Researcher: A methionine sits amid the helices of this site on the target, DNA-binding protein NP_4416A from Halobacteria. The binder is an antibody Fv.

Target: MSGEPTDEDLEELRKKKMEQLKEQGGEGQSEAAEAQRQQAEAQKKAILRKTLTDGARKRLNTVQMSKPQFGEKVEQQIVALAQSGRIQGKIDEEKMKELLQEMKPDSQSFDIKRR

Starting binder: VH: EVQLQESGPSLVKPSQTLSLTCSVTGDSLVLSRRSWIRKFPGNKLEYMGYIDLLIETGYHPSLKSRISITRDTSKNQYYLQLNSVTTEDTATYYCASGLLKVWGAGTTVTVSS VL: DIVLTQSPATLSVTPGDSVSLSCRASQSISNYLHWYQQKSHESPRLLIKYASKSLSGIPSRFSGSGSGTDFTLSINSVETEDFGMYFCQQSYQKIYTFGGGTKLEIK

Modeller: That is target Met103, touched by the second heavy-chain binding loop. Numbering is sequential along each chain, not by antibody convention. All structures and binding effects here are computed, not measured.

Researcher: Heavy-chain Ser32, in the first loop, hydrogen-bonds to target Lys95. Would Ser32Ile make the binder better?

Modeller: Probably not; it looks far worse, with no reliable pose. Isoleucine lacks the hydroxyl for that bond and may crowd the spot. The start remains our baseline.

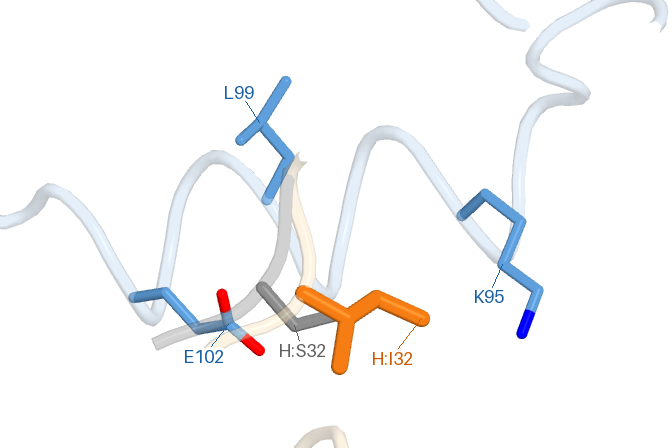
Heavy-chain Ser32Ile, old side chain gray and new orange, with target Lys95, Leu99 and Glu102 in blue. Here and below, any dashes link polar atoms that lie close in one sampled model; the text follows the consensus of the predictions, so the two can differ.

Researcher: Heavy-chain Leu31 rests against target Ile91, Lys95 and Leu99. Would Leu31Phe be a stronger or weaker candidate?

Modeller: Weaker, by prediction, and its placement is uncertain. A rigid ring may fit this largely nonpolar patch poorly.

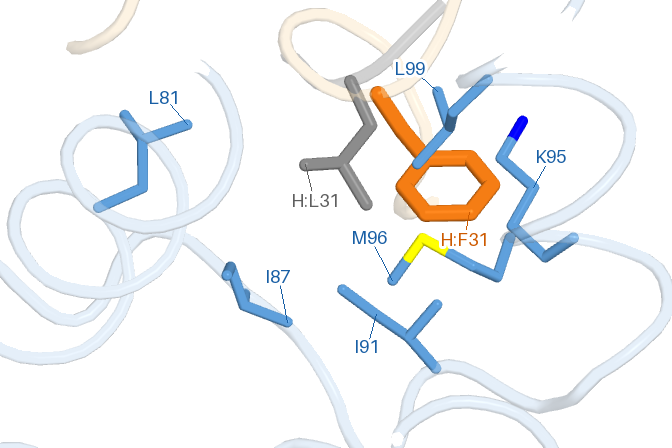
Heavy-chain Leu31Phe laid onto the baseline pose, with target Ile87, Ile91 and Leu99.

Researcher: At that same patch, does heavy-chain Leu31Glu strengthen or weaken the complex?

Modeller: It weakens the modelled complex, again without a dependable pose. Burying a charge is probably costly, so both replacements suggest a preference for a medium-sized aliphatic residue. Leucine stays.

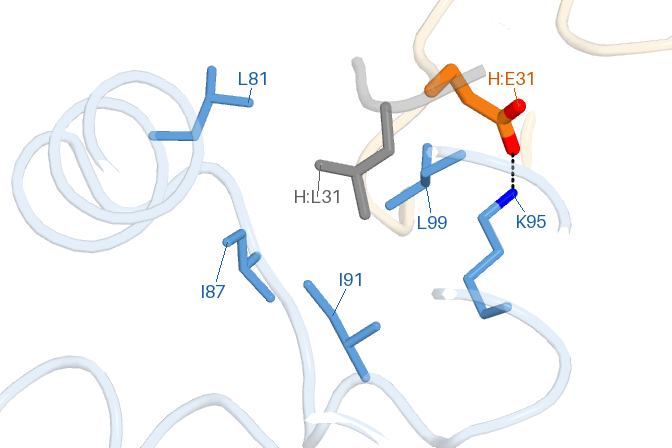
Heavy-chain Leu31Glu with target Ile91, Lys95 and Leu99.

Researcher: Heavy-chain Leu53, in the second loop, contacts target Gln77 and Met103. Which direction does affinity move with Leu53Asn?

Modeller: Downward, in the prediction, and no clear binding mode emerges. Polar asparagine likely gives up hydrophobic contact with the methionine. The baseline stands.

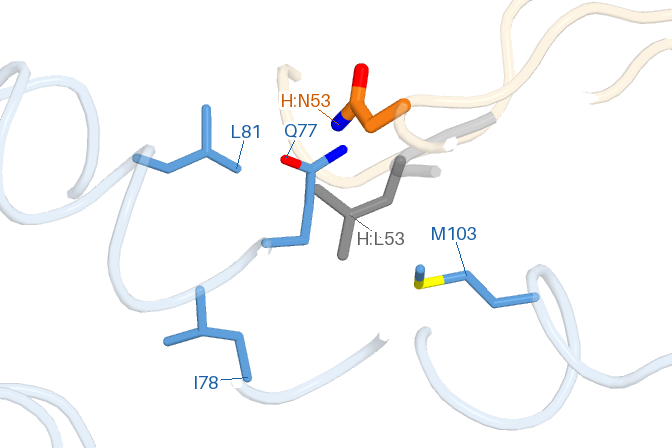
Heavy-chain Leu53Asn with target Gln77, Ile78, Leu81 and Met103.

Researcher: Nearby, heavy-chain Glu56 grazes target Lys73. Does Glu56Asp hurt binding?

Modeller: No, predicted binding is essentially unchanged. The shorter acid makes no lasting contact, while heavy-chain Leu54 picks up target Gln77. There was apparently little to lose, and glutamate stays.

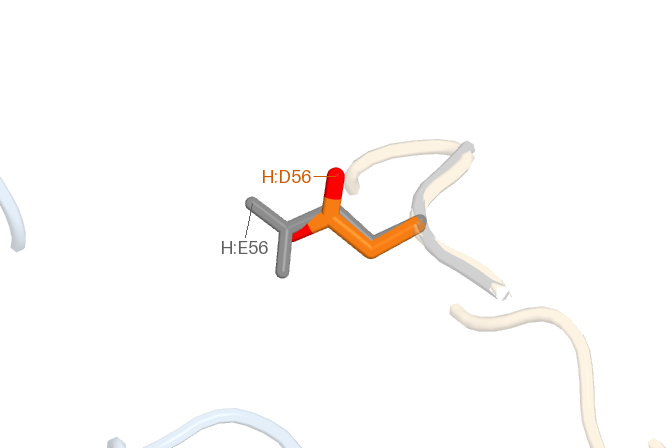
Heavy-chain Glu56Asp, the baseline laid onto the new pose, with no target residue close enough to draw.

Researcher: Heavy-chain Ser28, in the first loop, has no consistent target partner. Could Ser28Ile cost some grip?

Modeller: No, the computed grip stays about as before. Isoleucine reaches target Arg86 and Ile87, but contact with that loop seems to add little. It is not carried forward.

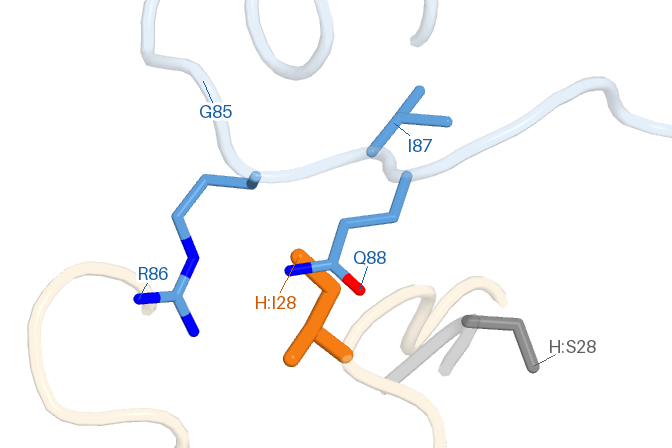
Heavy-chain Ser28Ile, the baseline laid onto the new pose, with target Arg86 and Ile87.

Researcher: Heavy-chain Leu99, in the third loop, leans on target Glu102. Would Leu99Tyr make the binder better?

Modeller: Probably, yes, and this design becomes the baseline. Tyrosine lies against target Glu98, light-chain Tyr32 gains a hydrogen bond to target Gln101, and light-chain Gln93 meets target Asp106. A polar-tipped ring may suit this acidic helix and help seat the light chain.

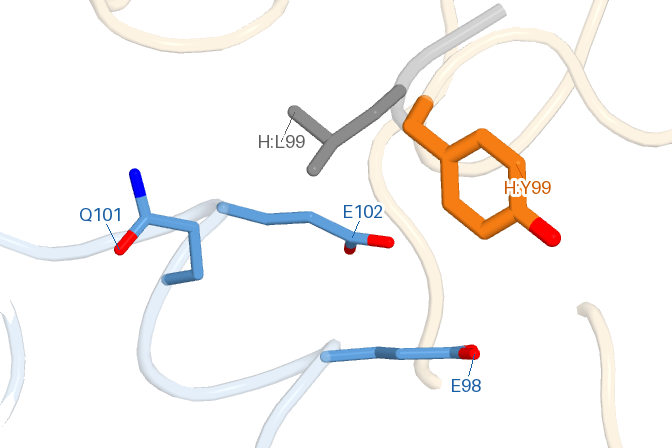
Heavy-chain Leu99Tyr with target Glu98, Gln101 and Glu102.

Researcher: Back at heavy-chain Leu53, against target Gln77 and Met103, would Leu53Met be a stronger or weaker candidate?

Modeller: Stronger, by prediction, so it joins the baseline. Methionine keeps both partners, adds target Ile78, Leu81 and Leu99, and hydrogen-bonds through its backbone to target Gln77. Heavy-chain Leu31 and Leu54 lose some packing, but the flexible, nonpolar side chain plausibly fills the space between helices better than leucine or asparagine.

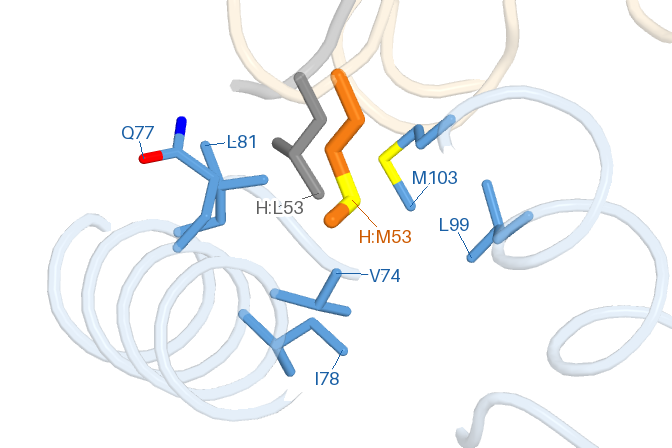
Heavy-chain Leu53Met with target Gln77, Ile78, Leu81, Leu99 and Met103.

Researcher: Heavy-chain Lys101, in the third loop, forms a salt bridge with target Glu98. Does Lys101Arg strengthen or weaken the complex?

Modeller: It greatly weakens the predicted complex. Arginine finds no stable partner, target Glu98 pairs with light-chain Lys49 instead, and light-chain Gln93 leaves target Asp106. Despite the same charge, arginine's broader tip may not fit. Lysine stays.

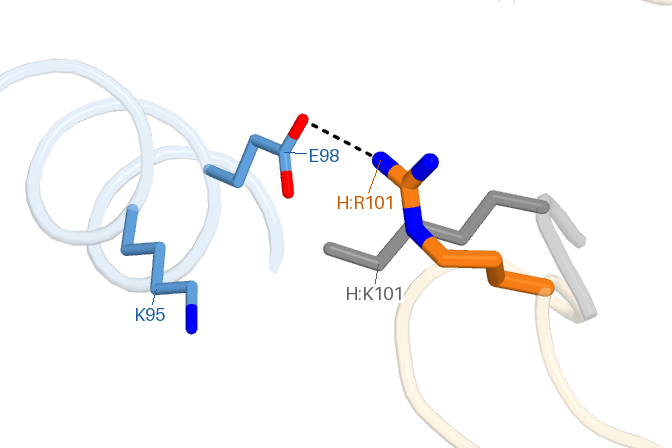
Heavy-chain Lys101Arg with target Lys95 and Glu98.

Researcher: Heavy-chain Val30, in the first loop, presses against target Leu81. Which way does affinity move with Val30Gly?

Modeller: Sharply downward, as modelled. Glycine only skims that leucine, heavy-chain Met53 loses it, and heavy-chain Glu56 loses the salt bridge it makes to target Lys73 in this baseline. New contacts, including heavy-chain Asp27 with target Lys95, do not compensate. Valine probably braces the hydrophobic cluster, and it remains.

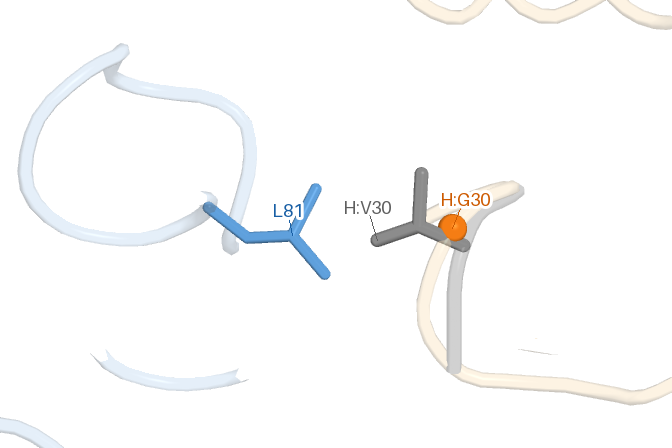
Heavy-chain Val30Gly, the baseline laid onto the new pose, with target Leu81.

Researcher: Heavy-chain Asp52, in the second loop, touches target Met103. Does Asp52Lys hurt binding?

Modeller: Yes, predicted binding suffers badly, leaving no trustworthy pose. A long, positive side chain may be hard to accommodate beside the methionine. The baseline holds.

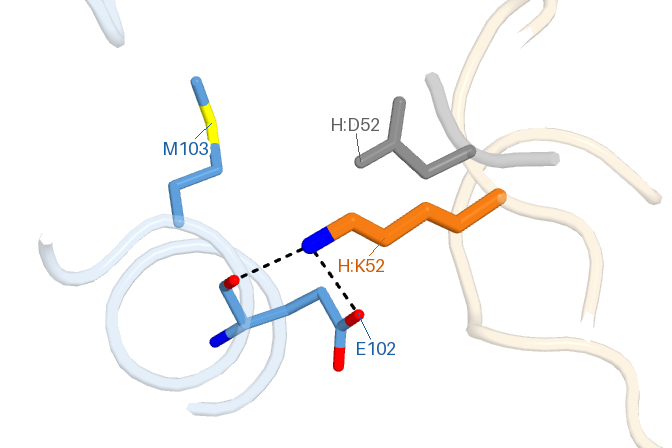
Heavy-chain Asp52Lys with target Glu102 and Met103.

Researcher: Could heavy-chain Asp52Asn, at that same contact, cost some grip?

Modeller: Yes, the computed grip loosens greatly. The pose shifts and asparagine hydrogen-bonds to target Glu102. Heavy-chain Arg33 trades its backbone-mediated bonds with that glutamate for a salt bridge, and heavy-chain Met53 loses its bond to target Gln77. Both replacements remove a negative charge that may organize these loops, so aspartate stays.

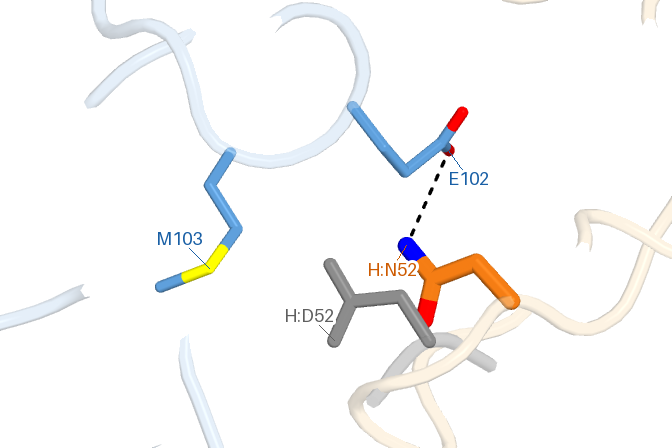
Heavy-chain Asp52Asn with target Glu102 and Met103.

Researcher: Light-chain Tyr96, in that chain's third loop, just brushes target Glu102. Would Tyr96Asp make the binder better?

Modeller: Probably not; it looks far worse and cannot be placed with confidence. So faint a contact hardly explains that. The ring may support neighbouring loops, or aspartate may repel the glutamate. Tyrosine remains.

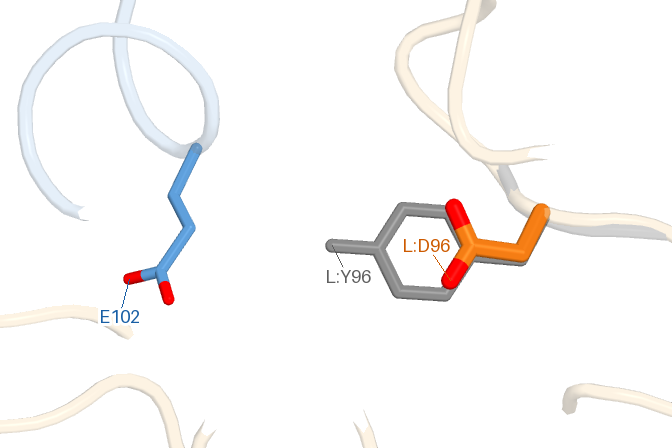
Light-chain Tyr96Asp laid onto the baseline pose, with target Glu102.

Researcher: In the same loop, light-chain Tyr92 now only grazes target Asp106. Would Tyr92Val be a stronger or weaker candidate?

Modeller: Much weaker, by prediction, so it is dropped. Valine still grazes that aspartate, but light-chain Gln93 loses hold of it, and light-chain Tyr32 loses its bond to target Gln101. Branching close to the backbone may distort the loop.

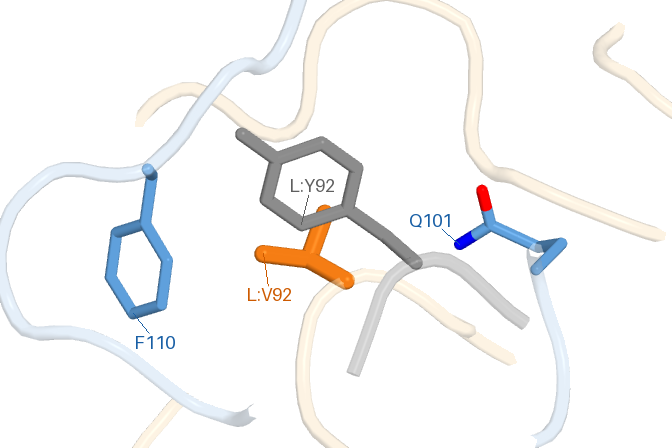
Light-chain Tyr92Val with target Gln101 and Phe110.

Researcher: From that same faint contact, does light-chain Tyr92Gln strengthen or weaken the complex?

Modeller: It strengthens the modelled complex and is kept. Glutamine lightly touches target Gln101 and Asp106, while heavy-chain Val30 gains target Arg86. These contacts explain little, though a flexible polar residue may suit this edge better than tyrosine or valine.

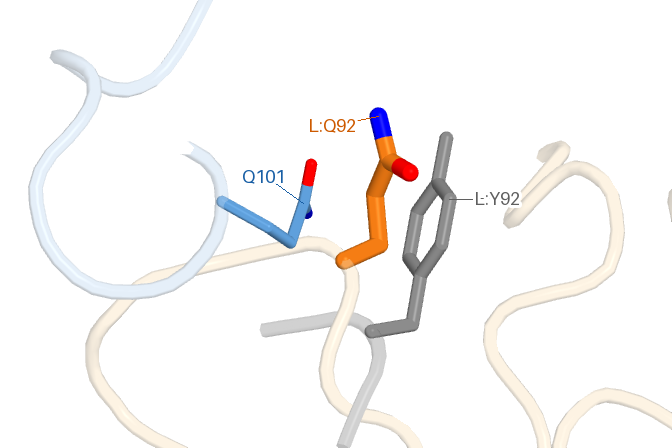
Light-chain Tyr92Gln with target Gln101.

Researcher: Which design is best overall?

Modeller: The one combining heavy-chain Leu99Tyr and Leu53Met with light-chain Tyr92Gln. It is predicted to be far better than the start, with moderate confidence in its interface.

Final binder: VH: EVQLQESGPSLVKPSQTLSLTCSVTGDSLVLSRRSWIRKFPGNKLEYMGYIDMLIETGYHPSLKSRISITRDTSKNQYYLQLNSVTTEDTATYYCASGYLKVWGAGTTVTVSS VL: DIVLTQSPATLSVTPGDSVSLSCRASQSISNYLHWYQQKSHESPRLLIKYASKSLSGIPSRFSGSGSGTDFTLSINSVETEDFGMYFCQQSQQKIYTFGGGTKLEIK

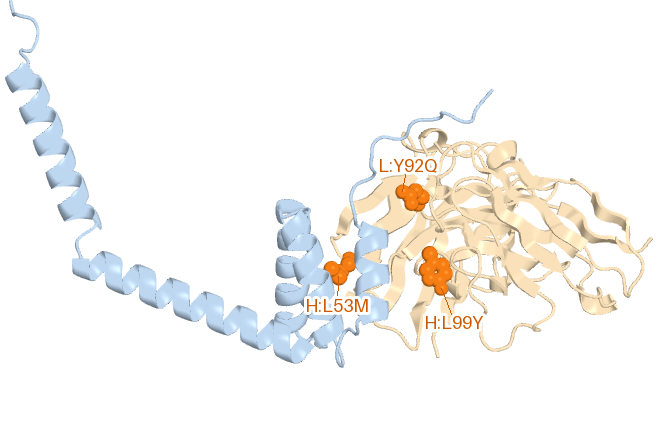
The final complex, target pale blue and binder pale orange, with replaced side chains as orange spheres.

Researcher: What does this target want from a binder?

Modeller: The predictions favor well-fitted nonpolar side chains over target Ile78, Leu81, Ile91 and Met103: heavy-chain Val30, Leu31 and a flexible Met53. Around them they favor specific polar residues, namely small Ser32, acidic Asp52, basic Lys101 and aromatic Tyr99 on the heavy chain, with flexible Gln92 and aromatic Tyr96 on the light chain. They disfavor charge, polar groups, excess bulk or gaps in the hydrophobic cluster, and they warn against assuming that a similar residue, such as arginine for lysine or asparagine for aspartate, will serve equally well.